# Mutating a minibinder against a VOC domain-containing protein from Peptoniphilus

The starting design was an 86-residue minibinder directed at a VOC domain-containing protein from Peptoniphilus, of which the sequence below may be one domain.

Target: MTPLTMTLGVEDVQSALYFYGDLFPVEINERQEKEGEILSARLTLFHIPFELVRDPRGPLADNGGITFTVEVEEDHLETLYDDALERDALPLLEPCFSGDGTLKTALFLDPFGFKWALTATVRC

Starting design: SIPNAPPIPVPWPYEGGRLTIDIRVRTADGEEIESFEVVLVKNDSQEYQPEVSEELAGKDNIAIFDFEAEDEDGEVSRLTMTIDFN

Folding the sequences together gives this model.
Amino acid sequence: MTPLTMTLGVEDVQSALYFYGDLFPVEINERQEKEGEILSARLTLFHIPFELVRDPRGPLADNGGITFTVEVEEDHLETLYDDALERDALPLLEPCFSGDGTLKTALFLDPFGFKWALTATVRC
Amino acid sequence: SIPNAPPIPVPWPYEGGRLTIDIRVRTADGEEIESFEVVLVKNDSQEYQPEVSEELAGKDNIAIFDFEAEDEDGEVSRLTMTIDFN
């Protein structure tokens, strides 16, 4: 049986593991190291399996067309957004409400070139 | 540059739960040209490899991957990955 892996290229795997592990539910399953540097890591992100691999091209690699969307609790959305910005993410859309007030959304660009859309259902 | 192909889903080797992946490919105009679903469950050892053509990936198309991971207690985690092959 050959496992199927969602592979994401990042300039620095260790930095990405810290970033995602600080913000999101992450479990690191396996790491491949050489001379003290992490070349790749298998993890779950929101319980979904991914692999991070080192790509020396950095944020200008082919990541700019990729957006992750995740639903979070409303009272957690602004904290996640602020925490991401403290960790060098770039703001793309500050937390804001939909026109009818039922949805809250924020958008940031992470240091590895992936876009993240945080969404939450709002209850008055 | 543009990714040559979308990531290929992996059978979840961990023994707890169920992973559902809904994959949709749409043109830039919004027409759905490919849609399929992969479901991986505990004890399912069969490998599922849905193929999104590399030719489709090279044309201003959008691939949408809806992930849903359910553990044995019924707790559900969701994540959507959208790839713009622009």

All structures and binding outcomes here were computed rather than measured.

The binder's sixth strand lay along a target strand, with backbone hydrogen bonds from binder T80, T82 and D84 to target T69, T67 and G65. Binder F67, L79, M81 and I83 covered a hydrophobic patch formed by target M6, F46, I48, F50, I66 and F68. Binder A69 and S77 met target H47, L19 met target P49, and V10 lay against target P3 and L4. Each trial was compared with the baseline, the best design up to that point.

## Trial 1: S1→T, P7→Q, L19→Y, S77→N

S1→T, P7→Q, L19→Y and S77→N were predicted to make the binder bind far worse, and the baseline stood. No reliable complex emerged. Binder S1 had made no lasting contact, and P7 only grazed target M6 and T7. L19 and S77 had rested on the target, making them likelier suspects, though neither was isolated.

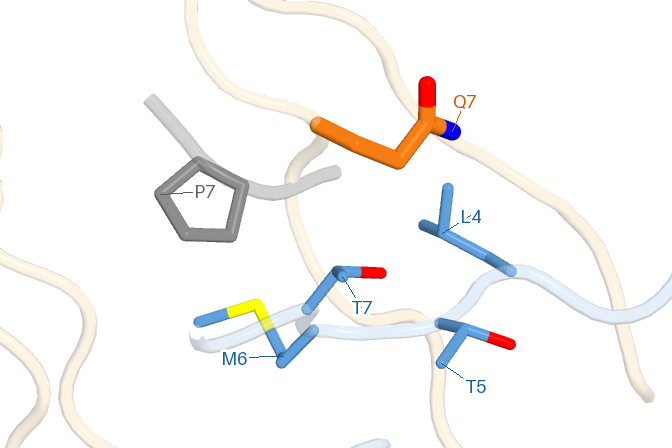
P7→Q near target L4, T5, M6 and T7, with the old side chain in gray, the new in orange and target residues in blue. Throughout, dashed lines are the polar contacts of just the one model drawn; only those that persist from model to model count as bonds in the text.

## Trial 2: P9→G, E47→V, F67→I, S77→E

P9→G, E47→V, F67→I and S77→E left the predicted hold far looser, and were dropped. The variant could not be placed with confidence. Isoleucine may have covered target M6 and I48 less well than the ring of binder F67, while glycine may have loosened the first strand, beside target L4 to M6.

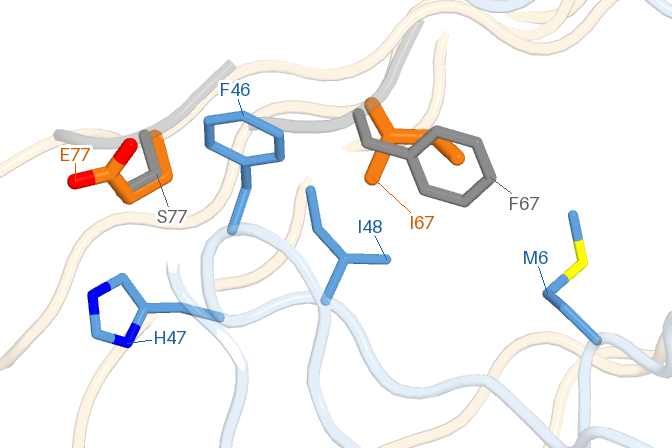
S77→E and F67→I beside target M6, F46, H47 and I48.

## Trial 3: L19→S

With L19→S, the binder likely ranked below the baseline, which was retained. The leucine, in the second strand, had rested on target P49, whereas the small, polar serine made no lasting contact. Binder I21 took over at P49, and I23 and V38 reached target L4, but apparently without compensating.

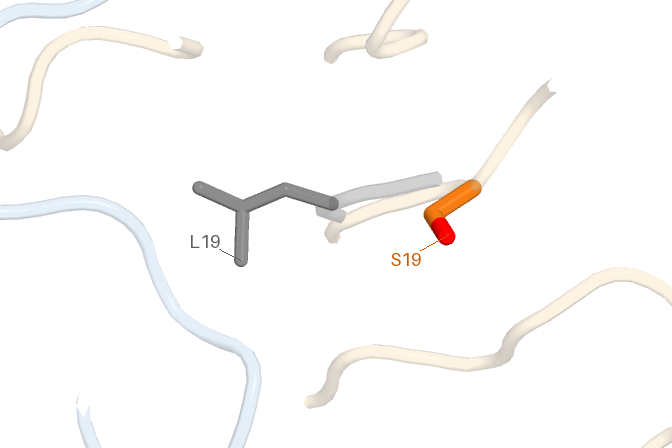
L19→S, with no target residue near enough to draw.

## Trial 4: I2→F, V10→A, S45→D, F67→S

With I2→F, V10→A, S45→D and F67→S, the modelled association seemed to deteriorate sharply, and the baseline stayed. No dependable pose was found. Binder I2 and S45 had had little or no contact, but V10 and F67 had covered target P3, L4, M6 and I48. Shrinking both plausibly removed needed hydrophobic surface.

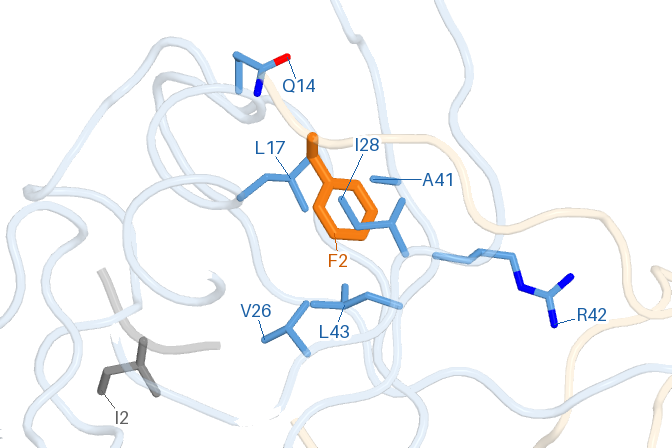
I2→F with target Q14, L17, V26, I28, A41, R42 and L43.

## Trial 5: D84→K

Carrying D84→K, the binder was predicted to be about as strong as the baseline, which it did not replace. The pose shifted and the packing against target G65 lapsed, but the backbone hydrogen bond to G65 survived. Tolerance of a charge reversal suggested that this position worked mainly through its main chain.

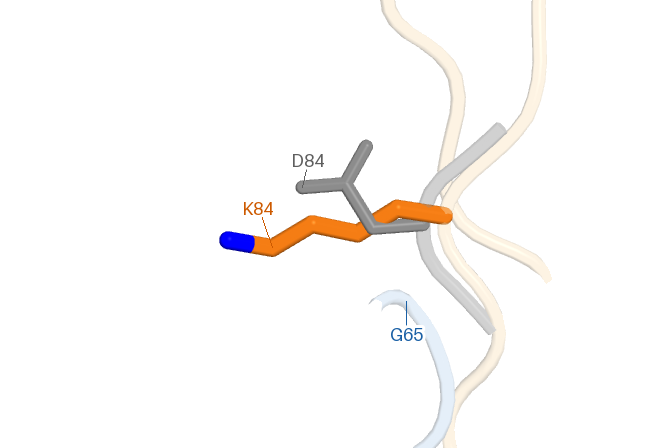
D84→K beside target G65.

## Trial 6: D44→E

Between D44→E and the baseline, the predicted advantage went to the variant, which became the new baseline. Neither acid held a contact with the target from this fourth-strand position, so the effect was presumably indirect. In a shifted pose, binder V10 reached target P49 and F50, and binder Y14 hydrogen-bonded to target E27.

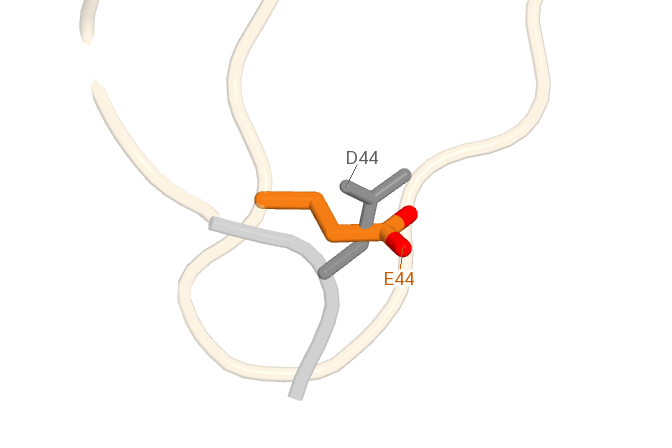
D44→E, with no target residue within drawing range.

## Trial 7: I8→P, F36→V, L79→M, T82→S

I8→P, F36→V, L79→M and T82→S made predicted binding far worse, and were discarded. Binder M79 gave up target I48 but added L45, F46, V70 and W116. Binder P8 formed a backbone hydrogen bond to target T5, S82 kept the one to T67, and position 36 remained out of contact. However, binder V10 left target F50 for T5, and Y14 lost its hydrogen bonds to target E27 and T44, perhaps outweighing those gains.

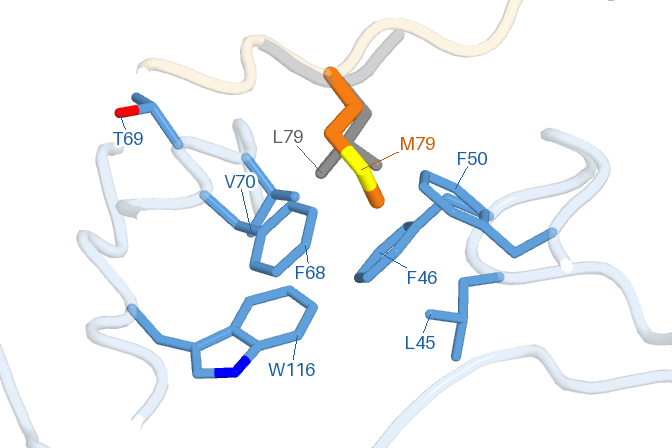
L79→M among target L45, F46, F50, F68, V70 and W116.

## Trial 8: Q46→Y, F67→L, M81→P, T82→Y

Q46→Y, F67→L, M81→P and T82→Y greatly loosened the predicted hold, leaving the baseline in place. No credible complex formed. Binder M81 had covered target I66 and F68 from the middle of the paired strand. Proline lacks an amide hydrogen and fits strands poorly, so it may have upset both packing and pairing, although the other mutations could have contributed.

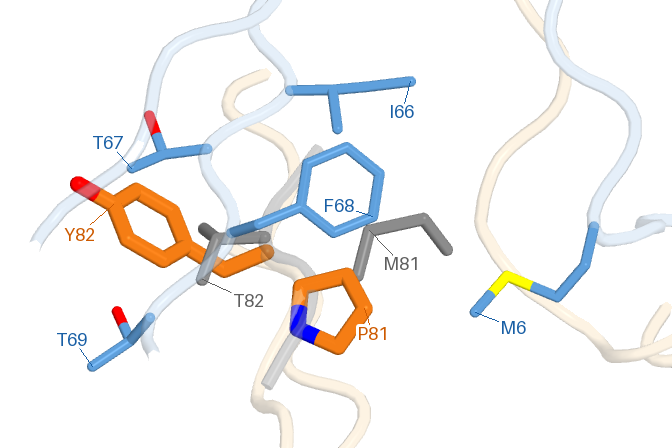
M81→P and T82→Y facing target M6 and I66 to T69.

## Trial 9: I2→V, P11→F, K42→G, S77→Y

With I2→V, P11→F, K42→G and S77→Y, the binder likely ranked above the baseline, and all four were carried forward. Binder P11 had only skimmed target R42 and P49, whereas phenylalanine lay against both and F50. Binder Y77 stayed on target F46 and replaced the serine's hydrogen bond to H47 with packing. Positions 2 and 42 remained out of contact, and in the shifted pose binder V10 left target P49 and F50. The added aromatic surface offered a plausible explanation, though no mutation was isolated.

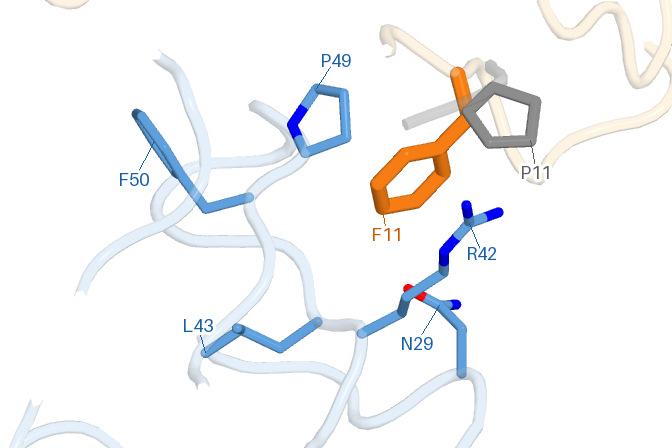
P11→F with target N29, R42, L43, P49 and F50.

## Trial 10: V10→Q, I21→V, P50→M, D84→T

With V10→Q, I21→V, P50→M and D84→T, the computed association deteriorated greatly, and the baseline was kept. Binder V10 and I21 had both touched target M6, but the polar glutamine and shorter valine did not. Binder M50 stayed on target L4, and T84 added a hydrogen bond to target G65. The pose moved, bringing binder M81 onto M6 but breaking the bond from Y14 to target E27. Either that break or the altered hydrophobic cover may have mattered.

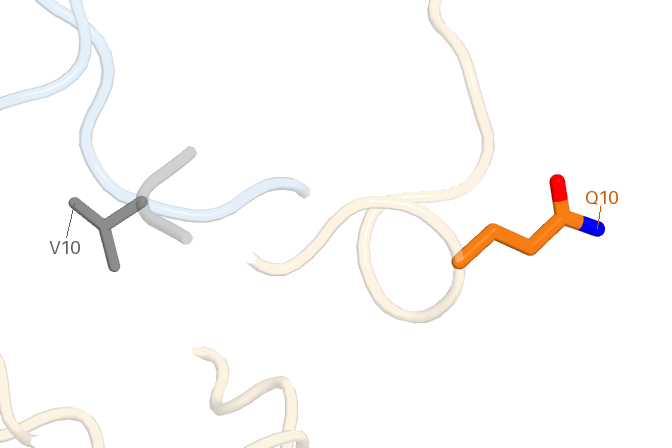
V10→Q, with no target residue close enough to show.

## Trial 11: Y14→R, A69→V, L79→A, I83→L

Carrying Y14→R, A69→V, L79→A and I83→L, the binder was predicted to be far weaker, and was set aside. Its placement was uncertain. Binder L79 had sat among target I48, F50, F68 and V70, where alanine would probably leave a cavity. The tyrosine that bonded to target E27 and T44 was also gone, alongside subtler changes facing target H47 and I66.

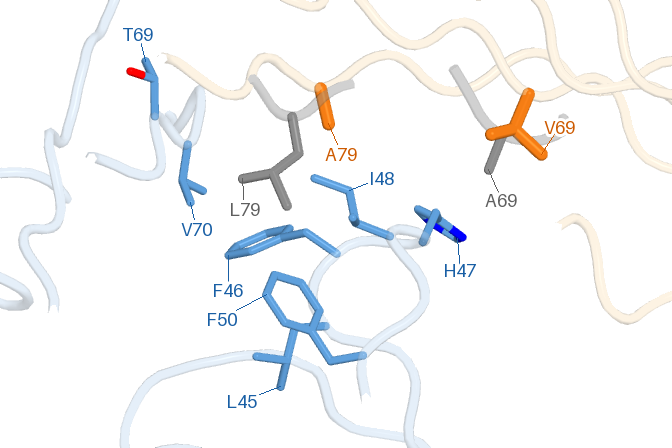
L79→A and A69→V near target F46, H47, I48, F50 and V70.

## Trial 12: A69→R, L79→M, M81→F, F85→I

Against A69→R, L79→M, M81→F and F85→I, the baseline had a large predicted advantage and was retained. No trustworthy pose resulted. Arginine may have crowded target H47, and a rigid ring may have fitted target F50, I66 and F68 less well than the flexible binder M81. Binder F85, which had touched target P3, also became smaller.

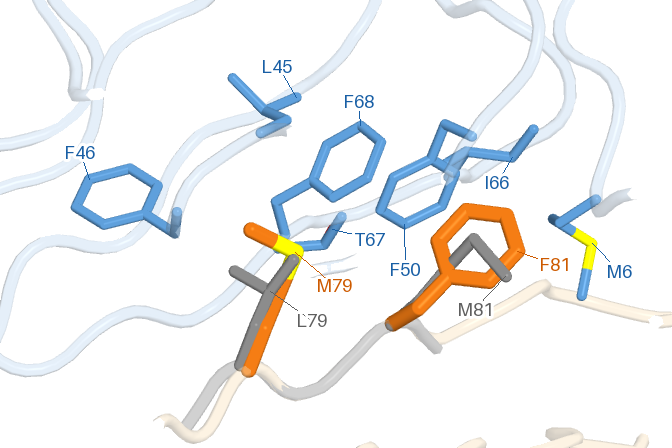
L79→M and M81→F beside target M6, F46, F50, I66 and F68.

## Trial 13: F11→N, Y14→A, F65→I, Y77→Q

F11→N, Y14→A, F65→I and Y77→Q were predicted to weaken binding severely, and none was kept. Each removed an aromatic ring, and the pose shifted. Binder position 11 lost target R42, P49 and F50, position 14 lost E27, T44 and H47, and position 65 lost L4. Binder Q77 kept target H47 but not F46. This widespread loss probably explained the result.

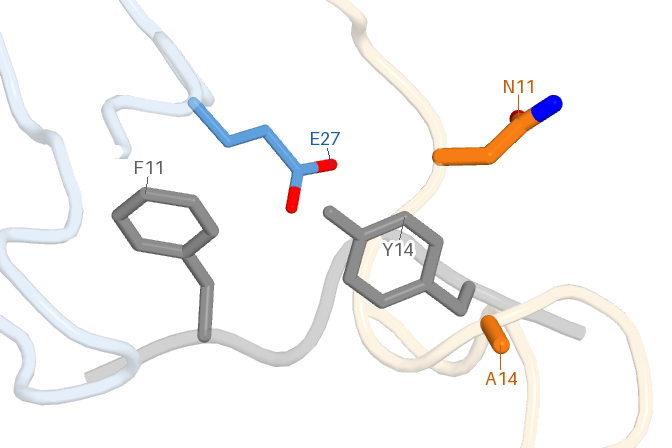
F11→N and Y14→A with target E27.

## Trial 14: Y14→M

Y14→M left the predicted hold looser, so the baseline kept its tyrosine. That loop residue had hydrogen-bonded to target E27 and T44 and lain against H47, whereas methionine, lacking the ring and hydroxyl, made no lasting contact. Binder W12 gained target P49, but Y77 lost target F46. Hydrophobicity alone appeared insufficient here.

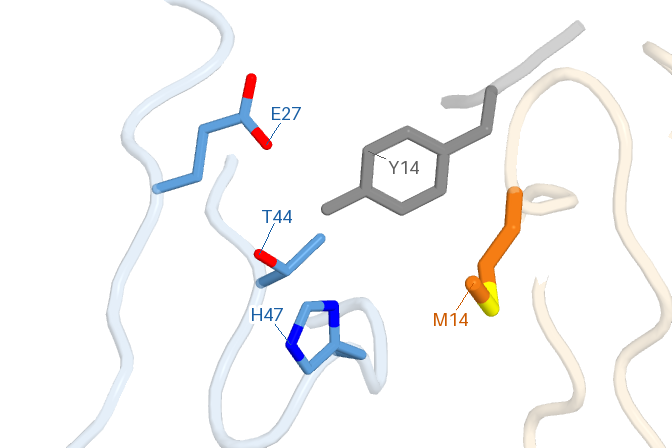
Y14→M beside target E27, T44 and H47.

## Trial 15: F11→Q, Y14→K, F67→R, T80→S

With F11→Q, Y14→K, F67→R and T80→S, the binder likely ranked far below the baseline, which stood. The complex could not be modelled reliably. Interface rings gave way to polar or charged groups, and binder R67 would have brought a charge to hydrophobic target M6, I48 and F50. Serine could in principle have preserved the backbone bond to target T69.

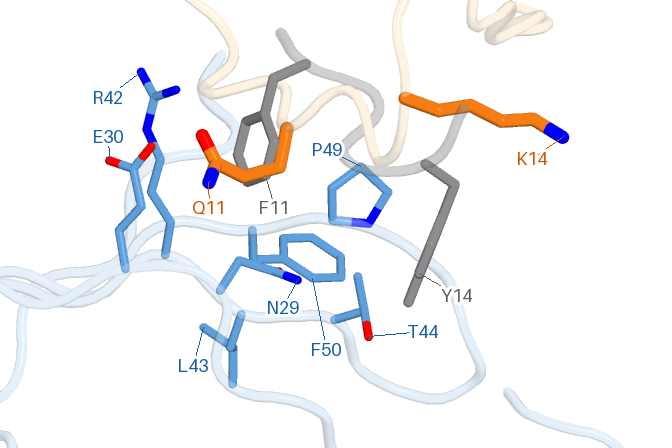
F11→Q and Y14→K near target N29, R42, T44, P49 and F50.

## Trial 16: P3→L, A5→P, Q46→Y, E51→T

With P3→L, A5→P, Q46→Y and E51→T, the modelled association seemed to improve, and the variant became the baseline. None of these positions held a target contact before or after. Binder P9, however, settled against target L4 and T5 and formed a backbone hydrogen bond with M6, while I8 left target L4 and F11 left R42 and P49. The loop mutations may have repositioned the first strand, but the contacts did not establish the cause.

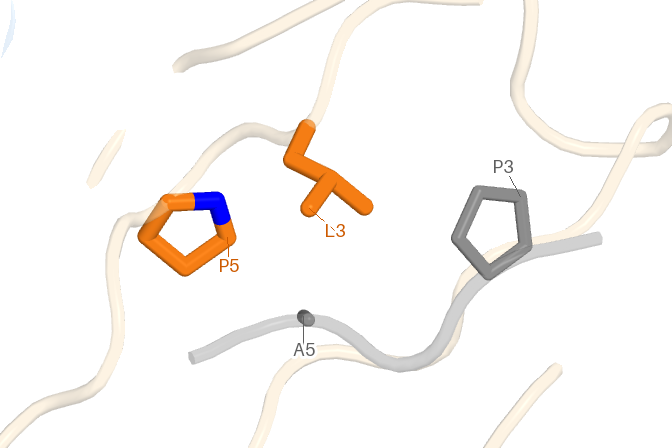
P3→L and A5→P, with no target residue near enough to appear.

## The resulting design

The best design combined the mutations of trials 6, 9 and 16. It had a confidently modelled interface and was predicted to bind far better than the start.

Final design: SVLNPPPIPVFWPYEGGRLTIDIRVRTADGEEIESFEVVLVGNESYEYQPTVSEELAGKDNIAIFDFEAEDEDGEVYRLTMTIDFN

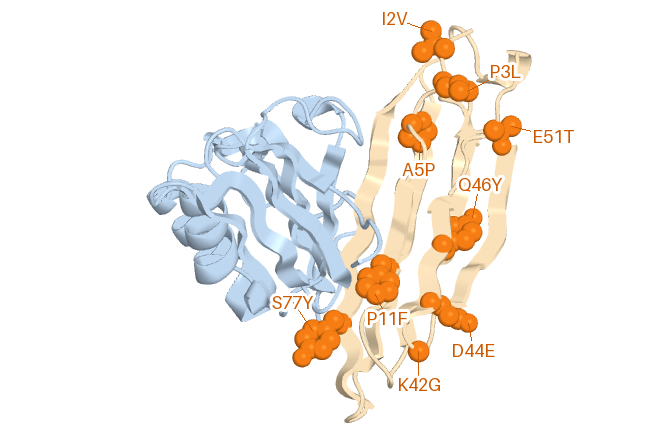
The whole final complex, with the target in pale blue, the binder in pale orange and side chains differing from the start as orange spheres.

## What the target wants from a binder

The predictions favored a binder that paired its backbone with the target at two places: binder T80, T82 and D84 with target T69, T67 and G65, and binder P9 and F11 with target M6 and T5. Position 84 accepted either charge.

Around this pairing, they favored hydrophobic side chains: binder F67 on target M6 and I48, L79 on F46, I48, F50, F68 and W116, M81 on I66 and F68, and I8 and V10 on M6. Aromatic residues suited the margins, with binder F11 finally on target T2 and P3, W12 on H47 and P49, and Y77 on F46 and H47, next to the small A69. Tyrosine was preferred to methionine at binder position 14, although its final contact was with target H47 rather than E27 or T44.

The predictions disfavored replacing binder L19 with serine or Y14 with methionine. Less certainly, because the mutations came in groups, they argued against small or charged residues at the hydrophobic patch, proline in the sixth strand and removal of interface rings.